Scientist: The target is dUTP diphosphatase from Chrysiogenaceae: MKVKIMRLSHCYSLPQYNHPGDSGMDLFAAHGVLLNTGDVAKVLTGICLEVPEGYEGQIRPRSGMILNTHLSFEIGTVDQGYRGEVHVVVRNFGPKPYNIARGDRIAQLVIAPVVRAELEEVQELAPSQRGGKGLGSTGKR

The starting nanobody, numbered sequentially along its chain, is: QVQLQESGGGLVQAGGSLRLSCAVSGITSSIDIAYWYRQAPGKQRELVAIILDKNNTLYADSAKGRFTISRDNTKNTVYLQMDNLKPEDTAVYYCNAEDKYDRYWGQGTQVTVSS

Modelled complex:
Amino acid sequence: MKVKIMRLSHCYSLPQYNHPGDSGMDLFAAHGVLLNTGDVAKVLTGICLEVPEGYEGQIRPRSGMILNTHLSFEIGTVDQGYRGEVHVVVRNFGPKPYNIARGDRIAQLVIAPVVRAELEEVQELAPSQRGGKGLGSTGKR
Amino acid sequence: QVQLQESGGGLVQAGGSLRLSCAVSGITSSIDIAYWYRQAPGKQRELVAIILDKNNTLYADSAKGRFTISRDNTKNTVYLQMDNLKPEDTAVYYCNAEDKYDRYWGQGTQVTVSS
Repeated sequence: MKVKIMRLSHCYSLPQYNHPGDSGMDLFAAHGVLLNTGDVAKVLTGICLEVPEGYEGQIRPRSGMILNTHLSFEIGTVDQGYRGEVHVVVRNFGPKPYNIARGDRIAQLVIAPVVRAELEEVQELAPSQRGGKGLGSTGKR
Repeated sequence: QVQLQESGGGLVQAGGSLRLSCAVSGITSSIDIAYWYRQAPGKQRELVAIILDKNNTLYADSAKGRFTISRDNTKNTVYLQMDNLKPEDTAVYYCNAEDKYDRYWGQGTQVTVSS
């Protein structure tokens, strides 16, 4: 599937998959950020996406980041209609200032299908298989 | 129907100052991120400054110490204070702003710095 991407002048590198079967592409910091203890900041990536209808971009932490850096990265959503610059929200949990540098791998981007639900309000839910009951629409749990 | 209108450009002698304004109209939510870019003849458009909020600003190396980006959220206006201008700062300056969903560009304002 093709996803249109616009590179802004401060972009370090376009997102990329490193290995076959990777779920996500690396996102790179477009600039440096000094995070004092407890600071929360947006880290810019220098890219904008046109996510296809029926999909979303998911900004996810990279494995092991909190243990290696004491940084917590917020999970983010790039909605299908979002045309702004992709950014990553970061908090420093560590006891010392942390310096994110331009070009650091700060998150991963996953392109995933998403379903728009039509909610049907009901008075009861059917029993699940885990409930062990074979009751109909008005079943017990 | 969001419009960005830059103003405050013009001719100035080296060492002088200019203040650029970018008035944002037609926006239904507040400005999220705002940018100033510039483009000199024959060159690619380059970043000058970014403002995320009043305490979170970023500058290109060429602008550090001389330029200050700011914003007034009550007027939906973004500013670029340019001090100690040099002939190398001659360019068309473009405002770029994001709301929660989209990016918008202004038409640009010419800044010319004579020696």

Colleague: All structures and binding effects here are computed predictions, not measurements.

Scientist: The first trial pairs Y35K in CDR1 with D102K in CDR3. Tyr35 hydrogen-bonds to target Glu85, and Asp102 grazes target Gly81 and Arg83. If these were the only mutations, would predicted binding remain the same?

Colleague: No, it would fall sharply. No reliable pose emerges, so neither mutation can be singled out.

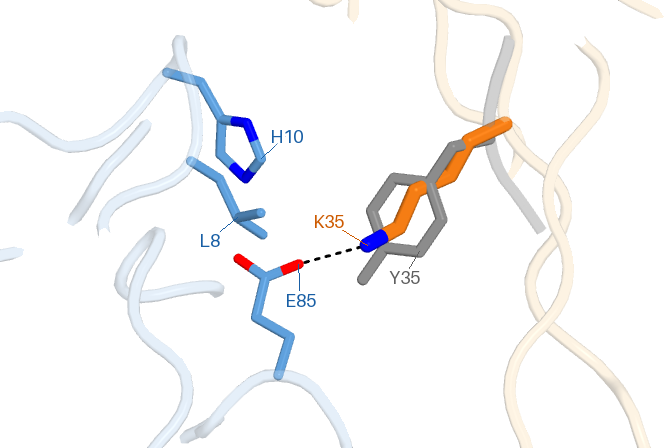
Y35K, with the old side chain gray, the new one orange, and target Leu8, His10 and Glu85 blue. Dashes in these pictures mark polar contacts in a single prediction; the text follows the consensus of the predictions, so the two can differ.

Scientist: Leu58 in CDR2 rests against target His31. Is predicted binding lower or higher after L58M with Y35L?

Colleague: Much lower, with no dependable placement. Leucine cannot make Tyr35's hydrogen bond, which may contribute.

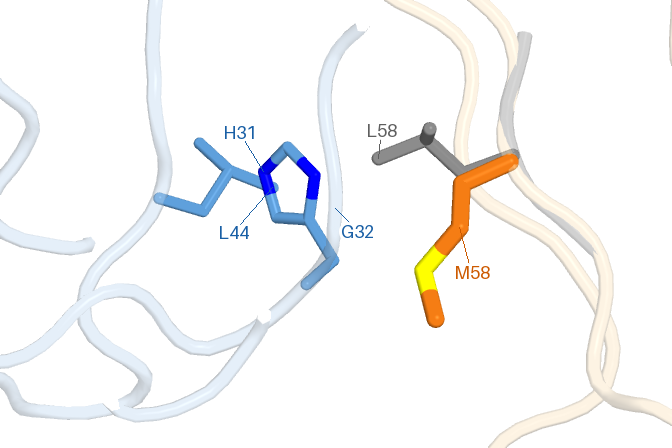
L58M laid onto the parent's pose, with target His31, Gly32 and Leu44.

Scientist: Ile33 in CDR1 brushes target Lys42 and Leu44. Is modelled binding preserved, improved, or reduced following I33E with Y35L?

Colleague: Greatly reduced, and the pose is uncertain. Replacing Tyr35 is the common thread so far.

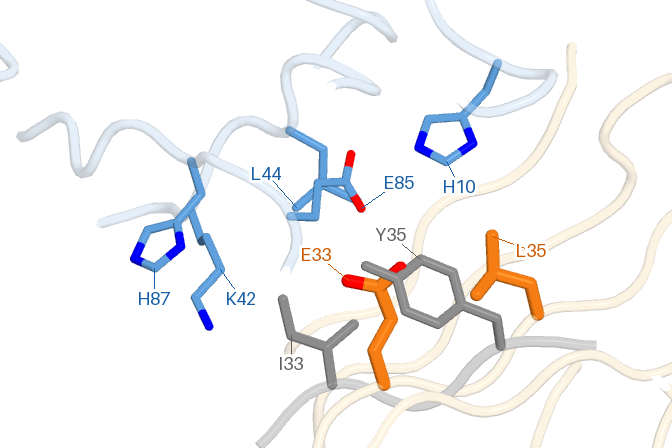
Y35L and I33E, with target His10, Lys42, Leu44, Glu85 and His87.

Scientist: Arg103 in CDR3 lies against target Leu8, Cys48, Arg83 and Gly84. Give a verdict on R103N with Y35G: tighter, looser, or the same predicted binding?

Colleague: Far looser, without a settled pose. Both mutations shrink interface side chains, so either could be responsible.

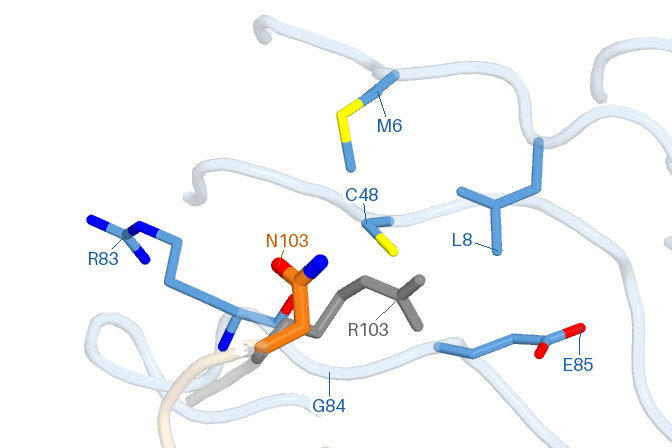
R103N laid onto the parent's pose, with target Leu8, Cys48, Arg83 and Gly84.

Scientist: Tyr101 in CDR3 makes a backbone-to-backbone hydrogen bond with target Arg83. With Y101K, is the binder predicted to become less sticky?

Colleague: Yes, much less, and it cannot be placed reliably. Lysine has the same backbone, so that bond alone doesn't explain it. The lost ring or added charge may matter.

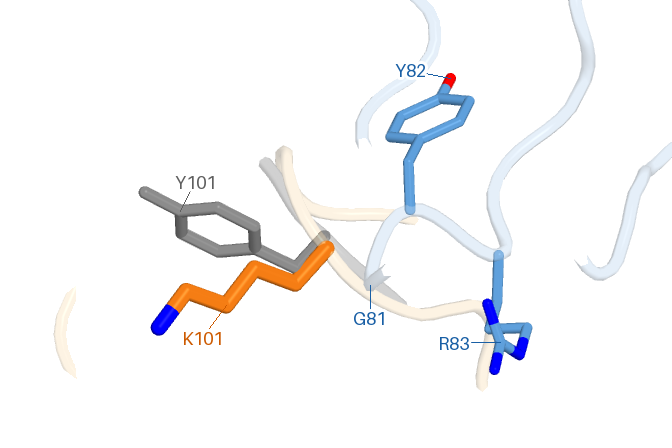
Y101K laid onto the parent's pose, with target Gly81, Tyr82 and Arg83.

Scientist: Glu98 in CDR3 contacts target Gly84 and Glu85, hydrogen-bonding to the latter's backbone while sitting near its negative charge. With only E98R and D102Y, would predicted binding remain the same?

Colleague: No, it would drop steeply, leaving no trustworthy pose. Arginine might seem to complement target Glu85, but the added bulk at either position may fit poorly.

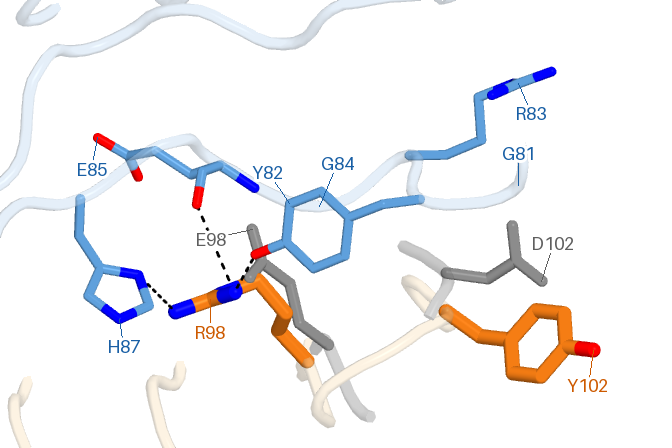
E98R and D102Y, with target Gly81, Arg83, Gly84 and Glu85.

Scientist: Is predicted binding lower or higher after Y35K alone, replacing the tyrosine that bonds to target Glu85?

Colleague: Much lower, again with an unresolved pose. This isolates position 35 and suggests that a positive charge cannot substitute for tyrosine's ring and hydroxyl.

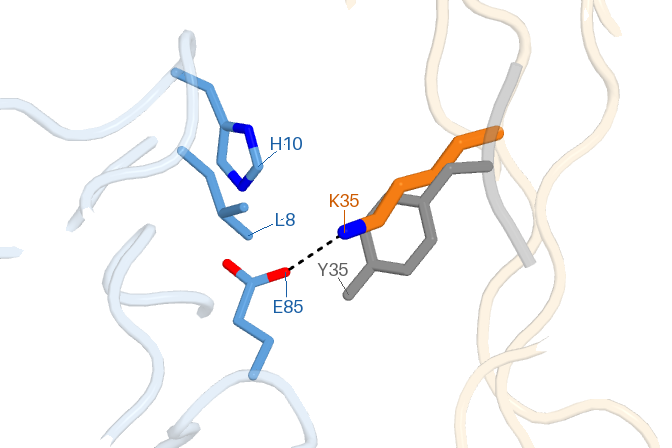
Y35K, with target Leu8, His10 and Glu85.

Scientist: Lys100 in CDR3 skims target Tyr82, as binder Ile33 does target Lys42 and Leu44. Is modelled binding preserved, improved, or reduced following I33Q with K100W?

Colleague: Severely reduced, with no convincing placement. Those light contacts don't explain so large a loss.

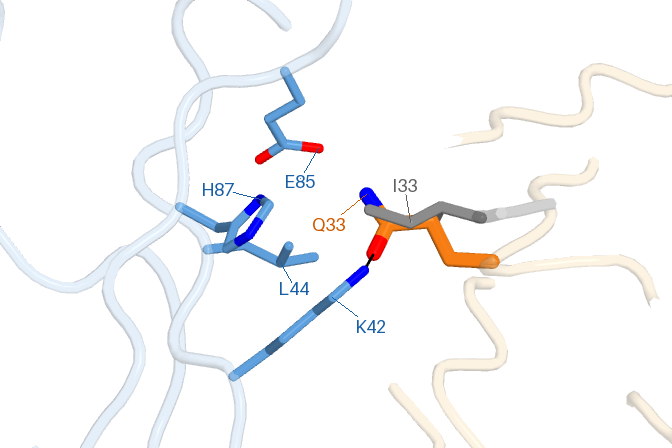
I33Q, with target Lys42, Leu44, Glu85 and His87.

Scientist: Give a verdict on L58Q, replacing the leucine against target His31: tighter, looser, or the same?

Colleague: Far looser in the prediction, and the pose is unreliable. That contact probably prefers a nonpolar side chain to an amide.

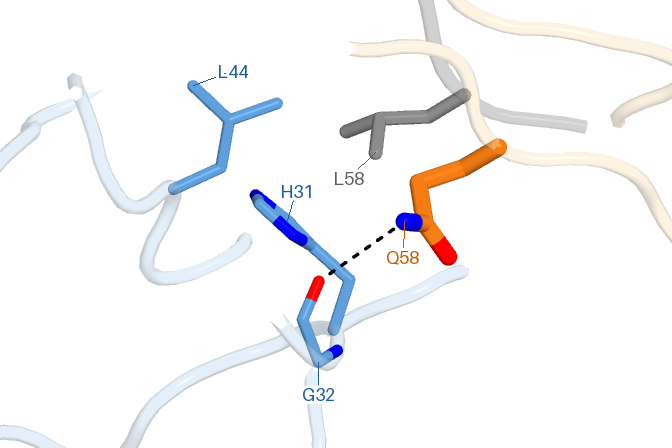
L58Q, with target His31, Gly32 and Leu44.

Scientist: E98F and Y101I replace the residues bonding to the backbones of target Glu85 and Arg83. Is the binder expected to become less sticky?

Colleague: Yes, less sticky, with no clear pose. Phenylalanine cannot make glutamate's side-chain hydrogen bond, though losing Tyr101 could also matter.

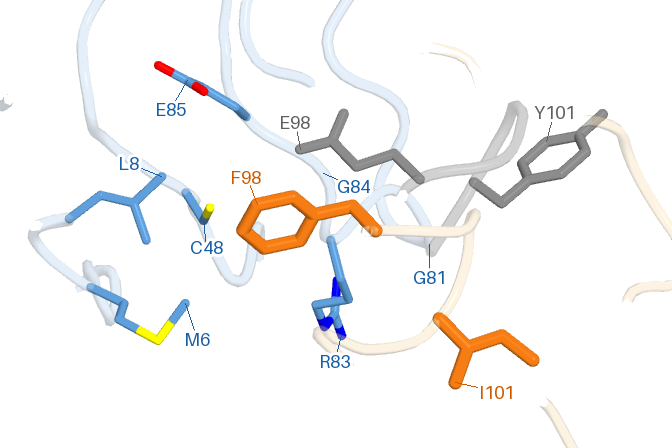
E98F and Y101I, with target Gly81, Arg83, Gly84 and Glu85.

Scientist: E98D shortens the acid beside target Gly84 and Glu85. If it were the only difference from the parent sequence, still our starting design, would predicted binding remain the same?

Colleague: No, it would increase, so E98D joins the parent sequence. Asp98 keeps the contact with target Gly84 and the bond to Glu85's backbone, without the close approach of like charges. Less repulsion probably outweighs the loss of binder Tyr101's backbone bond.

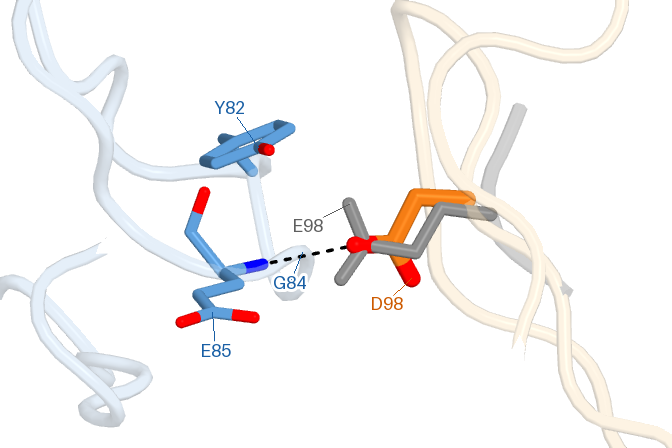
E98D, with target Tyr82, Gly84 and Glu85.

Scientist: Binder Asp102 now leans on target Arg83. Is predicted binding lower or higher after D102Q?

Colleague: Lower, so Asp102 stays. Gln102 hardly reaches Arg83, although binder Lys100 and Arg103 gain contacts with target Tyr82 and Met6, respectively. Losing packing and a negative charge beside the arginine may be the cost.

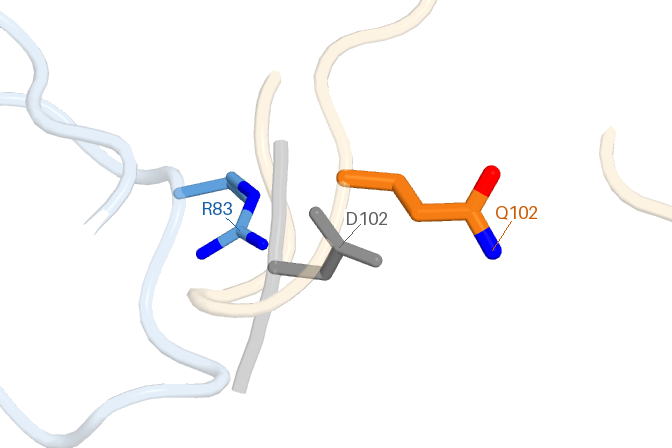
D102Q, with target Arg83.

Scientist: In CDR2, Asn56 grazes target Lys42, while Leu58 meets target His31. Is modelled binding preserved, improved, or reduced following N56Q with L58V?

Colleague: Improved, and both enter the parent sequence. Gln56 hydrogen-bonds to Lys42's backbone, Val58 keeps the His31 contact, and binder Tyr101 regains its backbone bond. Glutamine's extra reach may help while valine preserves nonpolar packing, but their effects aren't separated.

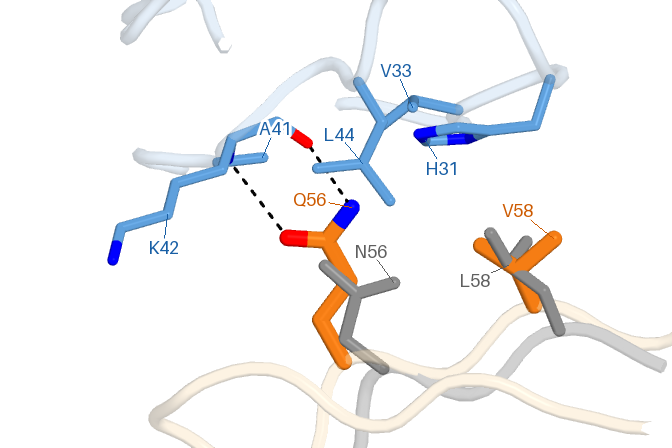
N56Q and L58V, with target His31, Val33, Ala41, Lys42 and Leu44.

Scientist: Ala34 in CDR1 has no lasting target contact, and Leu52 in CDR2 sits against target Lys42 and Leu44. Your verdict on A34G with L52I: tighter, looser, or the same?

Colleague: About the same predicted binding, so neither is kept. Ile52 makes the same contacts, as suits a similar nonpolar residue. Binder Asp102 gains packing against target Arg83, while binder Arg103 loses it against target Arg83 and Gly84.

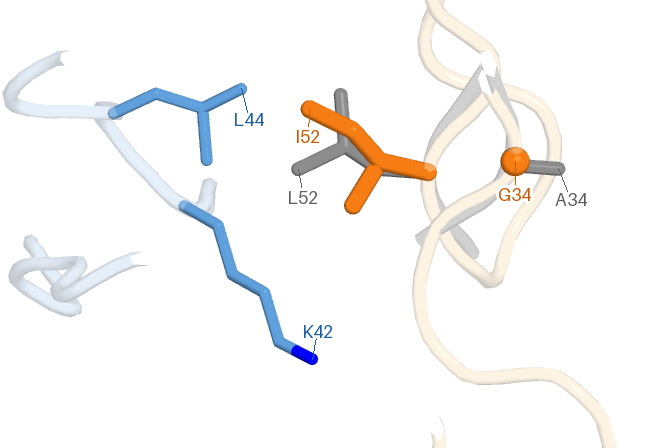
L52I and A34G, with target Lys42 and Leu44.

Scientist: In CDR3, Asp99 and Asp102 only brush target Tyr82 and Arg83, respectively. With D99I and D102Q, is the binder predicted to become less sticky?

Colleague: No, stickier, and both are carried forward. Gln102 hydrogen-bonds to target Gly81's backbone and rests on Arg83, while Ile99 makes no persistent contact. Binder Tyr101 settles against target Tyr82, and binder Asp32 loses its salt bridge to target Lys42. D102Q alone hurt an earlier parent, so its value may depend on Ile99 or the intervening CDR2 mutations.

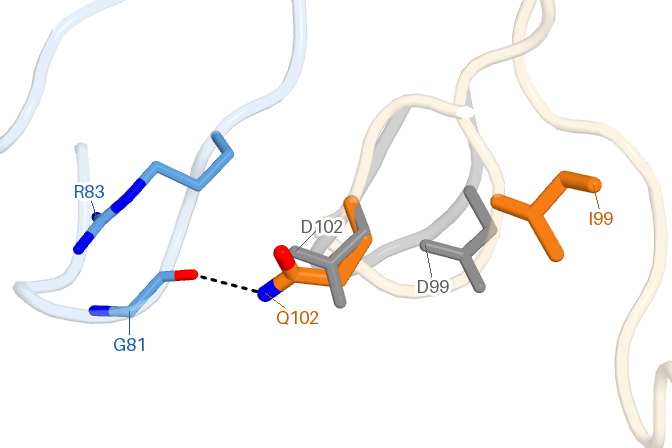
D102Q and D99I, with target Gly81 and Arg83.

Scientist: In CDR2, Asp53 now forms a salt bridge with target Lys42, and Val58 contacts target His31. If D53L and V58S were the only differences from the parent sequence, would predicted binding remain the same?

Colleague: No, it would decrease greatly. Leu53 has no stable contact, though Ser58 still meets His31 and binder Asp32 regains its bridge. Losing Asp53's charge, making position 58 polar, or both could explain it.

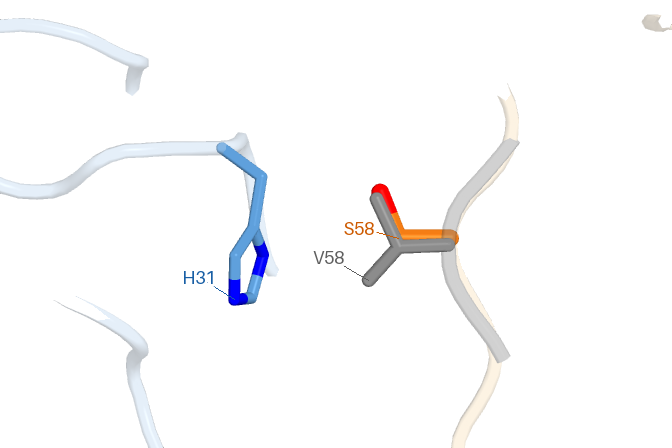
V58S, with target His31.

Scientist: Which design is best overall?

Colleague: The one carrying N56Q, L58V, E98D, D99I and D102Q, which has a confidently modelled interface and far better predicted binding than the start: QVQLQESGGGLVQAGGSLRLSCAVSGITSSIDIAYWYRQAPGKQRELVAIILDKNQTVYADSAKGRFTISRDNTKNTVYLQMDNLKPEDTAVYYCNADIKYQRYWGQGTQVTVSS

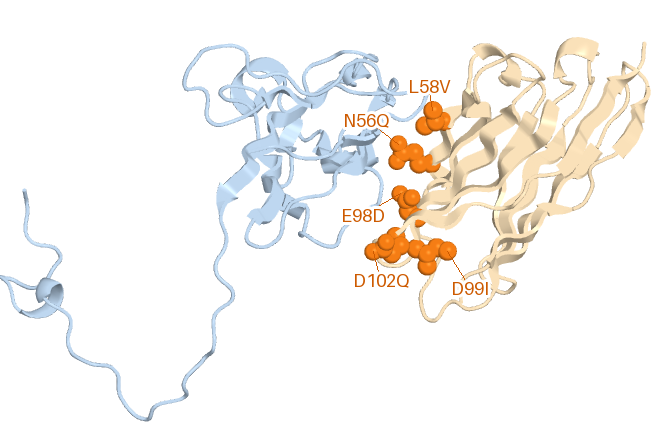
The final complex, with the target pale blue, the binder pale orange, and side chains that differ from the start as orange spheres.

Scientist: What does this target want from a binder?

Colleague: The predictions favor hydrogen bonds to the backbone of the target's Gly81 to Glu85 loop, made by a short acid at binder position 98, the backbone of Tyr101 and, alongside Ile99, Gln102. They also favor keeping binder Tyr35 bonded to target Glu85, and binder Arg103 spread across that loop and target Leu8 and Cys48.

Nonpolar binder residues supply further packing: framework Leu47 against target His10, Ile50 and Leu52 against target Leu44, and Val58 against target His31. Target Lys42 is met by an acid at binder position 53 and, at its backbone, by glutamine at 56.

The predictions disfavor replacing binder Tyr35 or Tyr101 and making position 58 polar. Bulky residues at 98 and loss of Asp53 also look risky, though that evidence comes only from paired mutations.